Q: One phenylalanine sits at the heart of this site, on a helix of the target, with much of the binder's aromatic surface gathered around it. The target is a DNA starvation/stationary phase protection protein from Bacillaceae, possibly shown as a single domain, and the binder is a 92-residue minibinder.
Target sequence: MRGDVLVSNQLHTFLNQQVANFAVLTEKLHHFHYYVNGTSFFTLHNELREEFKYSFERVDDFSERLLMVGGKPITSLKEYLEHTTLVENQKEFKDAQSMLETVIKDYTQLVSELKTGIELADAANDPVSEDFFIGIITYFEDRIWQFKSFLGK
Starting binder: GREEFEEAIEELMEEFGEIMEEAFEAFFEGREERVEEIAEASKGNDPAGKRMAAALLAEMRKERRAFFQFAEEMDEEFEAELEELEEEAEEQ

Predicted structure:
Amino acid sequence: MRGDVLVSNQLHTFLNQQVANFAVLTEKLHHFHYYVNGTSFFTLHNELREEFKYSFERVDDFSERLLMVGGKPITSLKEYLEHTTLVENQKEFKDAQSMLETVIKDYTQLVSELKTGIELADAANDPVSEDFFIGIITYFEDRIWQFKSFLGK
Amino acid sequence: GREEFEEAIEELMEEFGEIMEEAFEAFFEGREERVEEIAEASKGNDPAGKRMAAALLAEMRKERRAFFQFAEEMDEEFEAELEELEEEAEEQ
């Protein structure tokens, strides 16, 4: 009984952490989309557009999931920065490679966190949240592979 | 020449980047009240509260779709401006 409340609170905290993470990730990807330059500019500009759109939609998906399971999503930029586990972009990046390496690092970290979230969802008997996390992991692992292949030289 | 073309692209990217950054901030901040209303309506197990929460959620999804449409229109405008800059550079 008290264990059930603790498990639900852990899942709510995790979902809110992901609200913050995807809000911060959206801003990071938006910056890369509009500031990437160099010999691969046109290719990366288009790819990064898709990435920030994906991330932006996940902010609402996590927020809505949190509401559905009885939690309250955070909504302010201050709260996003306080709760995120991601690091904000530095003000200047040397080149597109360093931007993509940051994307790969962030996606890899979020995959690891979402795998932990699967354990929390399982403990809470929440297969809907589990399925939701798996879908995002699938997307990110595919993109990590693609971006690493792009940099593979 | 090429240096002027690259500076024009950088200026265009900065302009649209600032527009979208402000739009993202406004969108996230604008839904705070609705999120709080949904959370409050969802606390009870009563059918009226659940209907209100569902209606508010539908409004949030509609606002998200409108924001996506705005973002796509801005992206299309950016691409059109970029194409014009490329054509001007080729003519010189």
């Amino acid at each position: 009984m008290r264990g059930d409340v603790l498990v639900s609170n852990q899942l709510h905290t995790f979902l809110n952490q992901q609200v913050a993470n995807f809000a911060v990730l959206t801003e990071k990807l938006h910056h890369f989309h509009y500031y990437v330059n160099g010999t691969s500019f046109f290719t990366l500009h288009n790819e990064l557009r898709e990435e920030f759109k994906y991330s932006f939609e996940r902010v609402d998906d996590f927020s809505e999931r949190l509401l559905m399971v009885g939690g309250k999503p955070i909504t302010s930029l201050k709260e996003y920065l306080e709760h995120t586990t991601l690091v904000e972009n530095q003000k200047e990046f040397k080149d597109a490679q360093s931007m993509l390496e940051t994307v790969i690092k962030d996606y890899t970290q979020l995959v690891s966190e979402l795998k932990t979230g699967i354990e929390l969802a399982d403990a809470a008997n929440d297969p809907v949240s589990e399925d939701f996390f798996i879908g995002i992991i699938t997307y990110f692992e595919d993109r990590i592979w693609q971006f690493k292949s792009f940099l593979g030289k | 020449g090429r240096e002027e073309f690259e500076e024009a692209i950088e200026e265009l990217m900065e302009e649209f980047g600032e527009i979208m950054e402000e739009a993202f901030e406004a969108f996230f901040e604008g839904r705070e009240e609705r999120v709080e209303e949904i959370a409050e309506a969802s606390k009870g197990n009563d059918p009226a509260g659940k209907r209100m929460a569902a209606a508010l959620l539908a409004e949030m999804r509609k606002e998200r779709r409108a924001f996506f449409q705005f973002a796509e229109e801005m992206d299309e405008e950016f691409e059109a401006e970029l194409e014009e800059l490329e054509e001007e550079a080729e003519e010189q």
Which residue is it, and what surrounds it?

A: It is the target's F56. In the starting model, the binder's F24, F27 and F28 on its first helix and F67 and F68 on its second all pack against it. Nearby, the target offers more aromatic surface at Y34, Y35, F41 and F42, and charged residues at E27, R49, K53, D60 and E64. All of this is modelled: structures and binding outcomes alike are computed here, and none has been measured.

Q: Start near the end of the binder's first helix. E36 packs on the target's K72 and forms a salt bridge with it. What does the mutation E36A do?

A: The variant comes out level with the parent sequence in the prediction, so the parent stays. A36 has no lasting contact with the target. The lost salt bridge probably contributes little, perhaps because it lies at the edge of the interface.

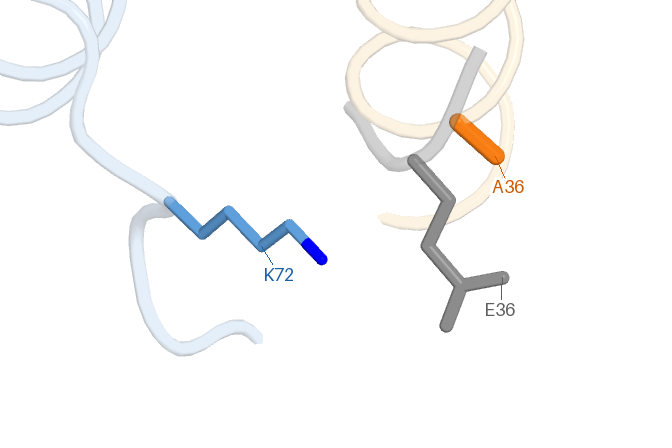
Close-up of E36A, with the old side chain in gray, the new one in orange and the target's K72 in blue. Throughout, dashed lines are the polar contacts of just the one model drawn; the text goes by what most predictions agree on, which may be fewer bonds.

Q: Now the middle of that helix, with M20P/F24N. M20 packs on the target's H30, while F24 reaches T26, H30, F52 and F56. How does this variant fare?

A: It is predicted to impair binding, and the parent sequence is kept. The model can't place the variant reliably, so there are no new contacts to read. Proline disrupts helices and asparagine is a polar replacement for an aromatic ring, so either mutation could be responsible; the pair doesn't separate them.

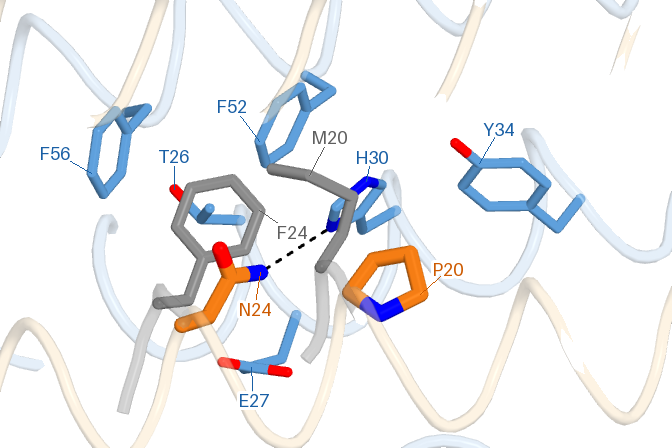
Close-up of M20P/F24N with the target's T26, E27, H30, Y34, F52 and F56.

Q: Return to E36 and its salt bridge with the target's K72. What if the mutation is E36Q, which keeps a polar side chain but drops the charge?

A: By the model, this variant is about as likely to bind as the parent sequence, which remains in place. Q36 makes no steady contact with the target. Like E36A, it suggests that the charge at this position matters little.

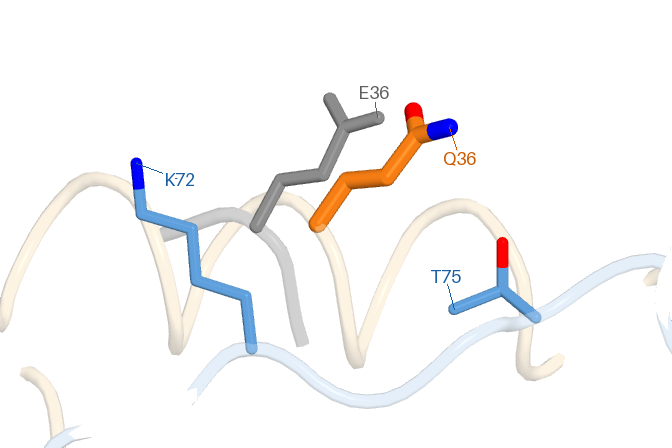
Close-up of E36Q with the target's K72 and T75.

Q: E14 lies in the first half of the first helix and only grazes the target's Y35. What does E14Q do?

A: Binding is predicted to be essentially unchanged, and the parent sequence stands. Q14 touches Y35 just as lightly. With so little contact before or after, removing the charge has little to act on.

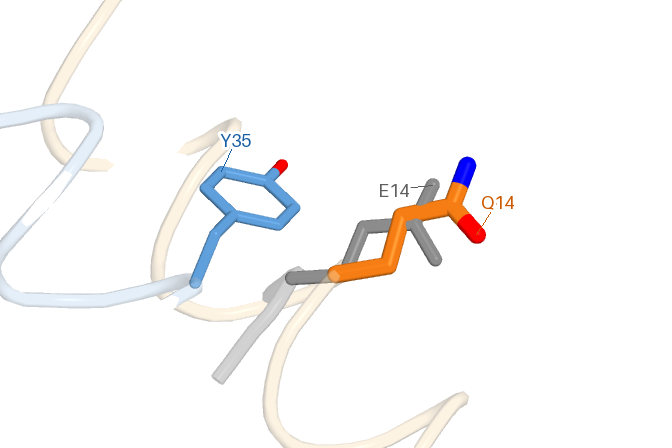
Close-up of E14Q with the target's Y35.

Q: Next is M13H/F27D, also on the first helix. M13 packs on the target's Y34, Y35 and F41, and F27 packs on F56. What is the outcome?

A: The variant is expected to be a weaker binder, so it is not carried forward. Again the model gives no dependable pose. Putting a charged aspartate where a phenylalanine meets F56 is a plausible cause, but M13H changes at the same time and its share is unknown.

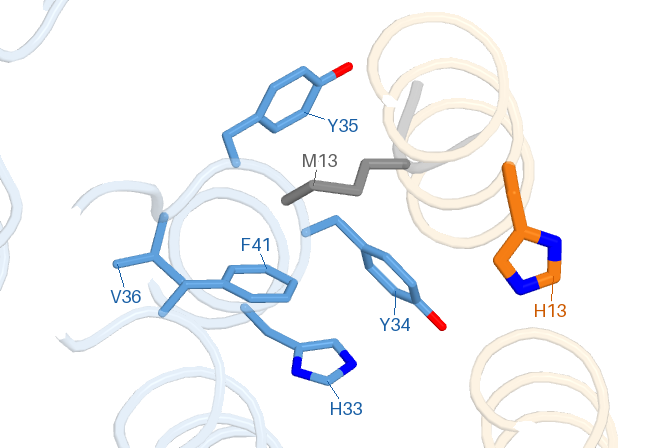
Close-up of M13H, laid onto the earlier design's pose, with the target's H33, Y34, Y35, V36 and F41.

Q: Back at E14, with its slight contact to the target's Y35, what happens when the charge is reversed by E14K?

A: The variant neither gains nor loses in the prediction, and the parent sequence is retained. K14 still only brushes Y35. As with E14Q, the likely reason is that this side chain has little to do with the target.

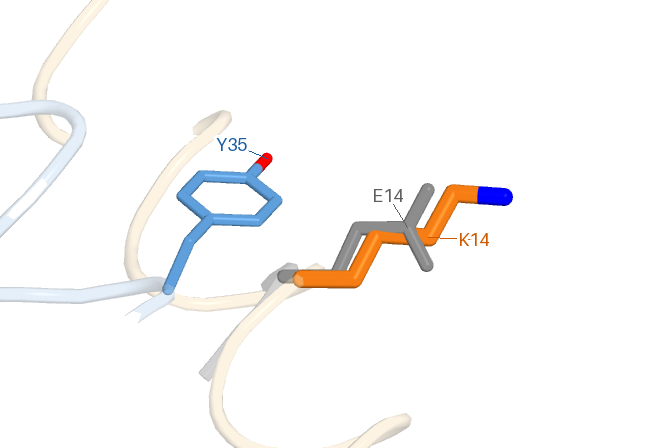
Close-up of E14K with the target's Y35.

Q: On the second helix, E72 forms a salt bridge with the target's K53. What does E72K do?

A: Predicted binding holds steady, and the parent sequence does not change. K72 has no lasting contact with the target, as expected when one positive charge faces another. The binder's F78 does gain contact with the target's F41, which may help offset the loss.

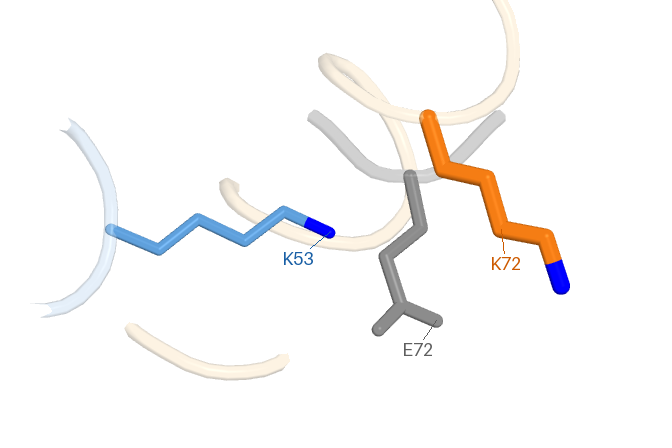
Close-up of E72K with the target's K53.

Q: Now E21A/F68L, one mutation on each helix. E21 sits close to the target's E27, a like charge, and F68 packs on K53 and F56. Where does this variant land?

A: It is predicted to improve binding by a wide margin, and it becomes the parent sequence. A21 makes no steady contact, while L68 packs on F56 and E57. Relief of the repulsion between E21 and E27 may contribute, as may the smaller side chain at 68, but the two were never tried apart.

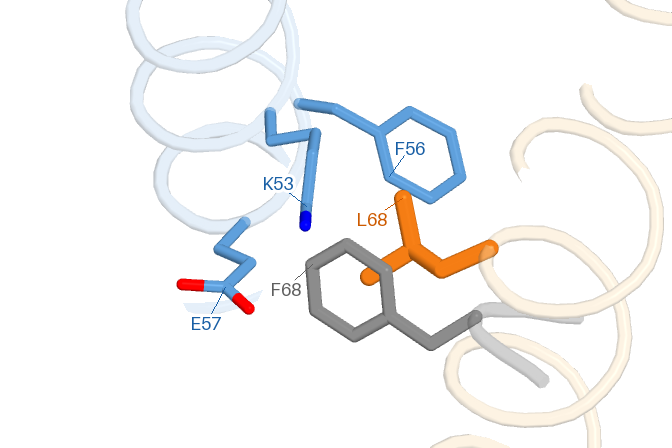
Close-up of F68L with the target's K53, F56 and E57.

Q: In this new parent sequence, M20 packs on the target's H30 and Y34, and E14 still barely meets Y35. What does E14K/M20E do?

A: This variant comes out behind in the prediction, and the parent sequence is kept. E20 still packs on H30 and Y34 and even gains hydrogen bonds to both, so the contacts alone don't explain the loss. A charge replacing a nonpolar side chain among aromatic residues may be the cost. E14K made no difference alone in the earlier parent, which points towards M20E without proving it.

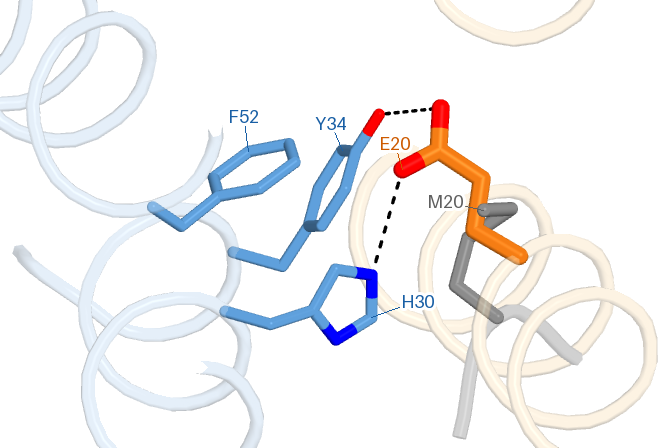
Close-up of M20E with the target's H30, Y34 and F52.

Q: Towards the end of the second helix, L82 packs on the target's F41 and F42. What about L82N?

A: It is less likely to bind, by the model, and the parent sequence stays as it was. N82 only skims F41 and loses F42. A polar side chain is probably a poor match for two phenylalanines.

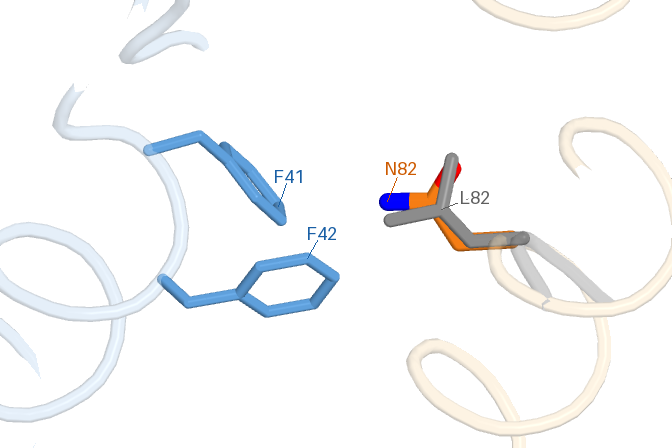
Close-up of L82N with the target's F41 and F42.

Q: G17 is on the first helix, with faint contact to the target's H30 and Y34. What does G17A do?

A: The variant is expected to be a stronger binder and is now the parent sequence. A17 packs on the target's Y35. The likely gain is a small nonpolar group set against an aromatic ring.

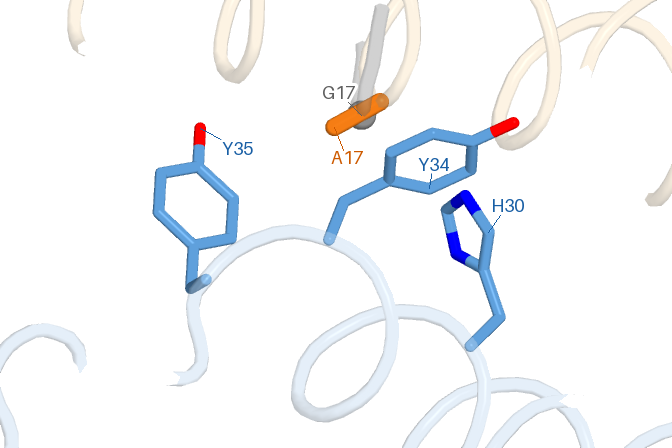
Close-up of G17A with the target's H30, Y34 and Y35.

Q: Further along the same helix, E32 hardly meets the target's T75. What follows from E32Y?

A: This one comes out ahead in the prediction and is carried forward as the parent sequence. Y32 packs on the target's S76, L77 and Y80. A large aromatic side chain probably covers this loop and its surroundings better than a glutamate that made little contact.

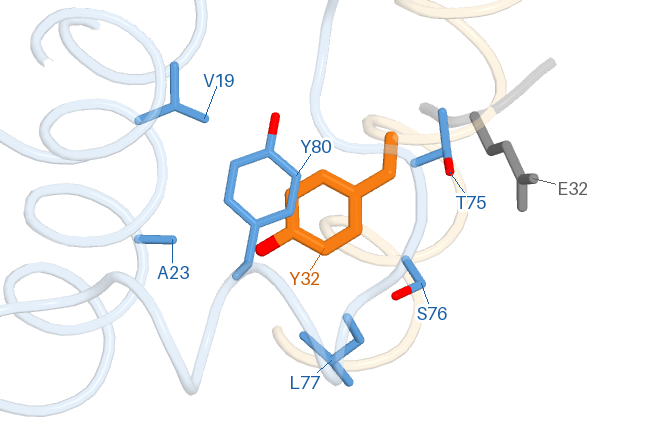
Close-up of E32Y with the target's V19, A23, T75, S76, L77 and Y80.

Q: Consider M13K/E72D. In the current parent sequence, M13 packs on the target's Y35, and E72 has no steady contact. What does the pair do?

A: It is predicted to improve binding, and both mutations enter the parent sequence. K13 packs on Y34 and F41 and hydrogen-bonds to the backbone of V36, while D72 forms a salt bridge with K53. Either set of contacts could account for the gain, and no variant separates them.

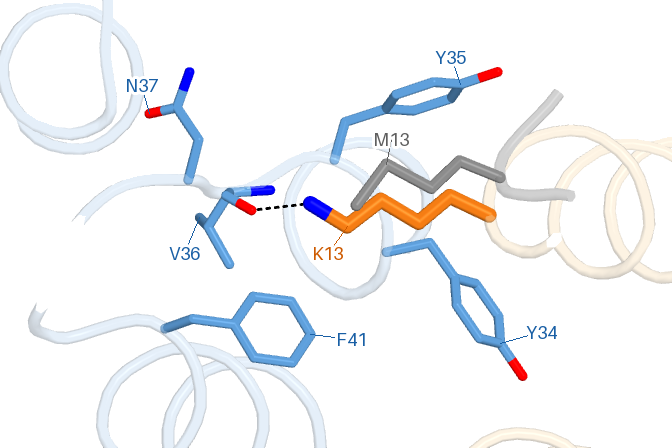
Close-up of M13K with the target's Y34, Y35, V36, N37 and F41.

Q: And E14K/F28Y? E14 still only grazes the target's Y35, while F28 packs on A23, T26, F56 and V59.

A: The prediction shows no real change, so the parent sequence remains. K14 behaves as E14 did, but Y28 now packs on L77 and Y80 instead. New contacts may simply balance the lost ones.

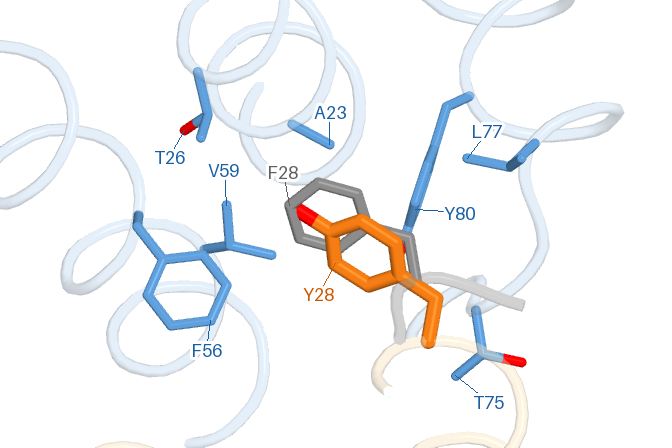
Close-up of F28Y with the target's A23, T26, F56, V59, T75, L77 and Y80.

Q: Finally E36Q, tried again in this changed parent sequence, where E36 packs on the target's T75.

A: Once more, predicted binding stays about the same, and the mutation is not adopted. Q36 has only faint contact with P73 and T75. The charge still appears dispensable here.

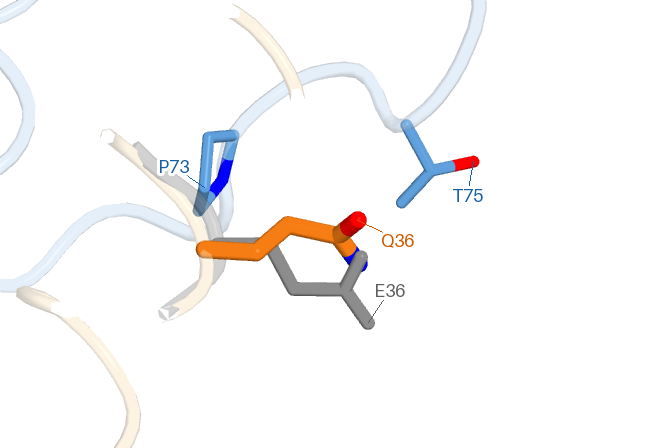
Close-up of E36Q with the target's P73 and T75.

Q: Which design is the overall best?

A: It is the parent sequence carrying M13K, G17A, E21A, E32Y, F68L and E72D, which is predicted to be a far stronger binder than the starting design.
Final binder: GREEFEEAIEELKEEFAEIMAEAFEAFFEGRYERVEEIAEASKGNDPAGKRMAAALLAEMRKERRAFLQFADEMDEEFEAELEELEEEAEEQ

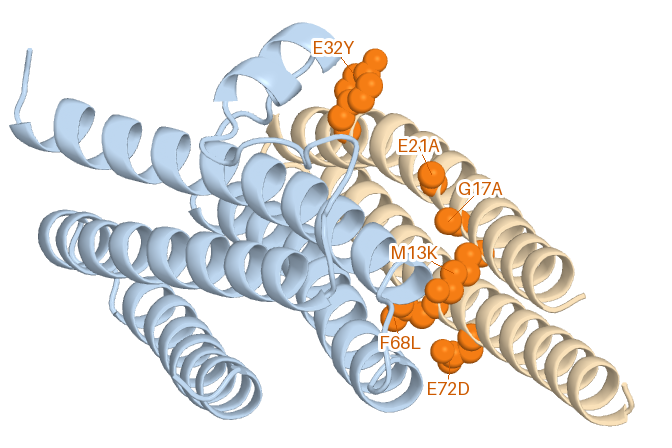
The whole final complex, with the target in pale blue, the binder in pale orange and the side chains that differ from the start as orange spheres.

Q: So what does this target want from a binder?

A: The predictions favor a nonpolar core matched to the target's aromatic residues. L82 should stay nonpolar against F41 and F42. M20, F24 and F27 are best left alone too, though the evidence there comes from paired mutations. At 28, tyrosine seems tolerated in place of phenylalanine. At 68, leucine serves well against F56, in a pair with E21A that also removes a like charge near E27.

Around that core, size and charge need to fit locally. Alanine suits position 17 beside Y34 and Y35, and tyrosine suits 32 by the loop around T75. Lysine at 13 and aspartate at 72 are favored together, the latter facing K53, although lysine at 72 was tolerated earlier. Positions 14 and 36 accept changes of charge with little predicted effect, so they are poor places to look for gains. What to avoid is a polar or charged side chain pressed against the aromatic patch, and probably proline within the helix.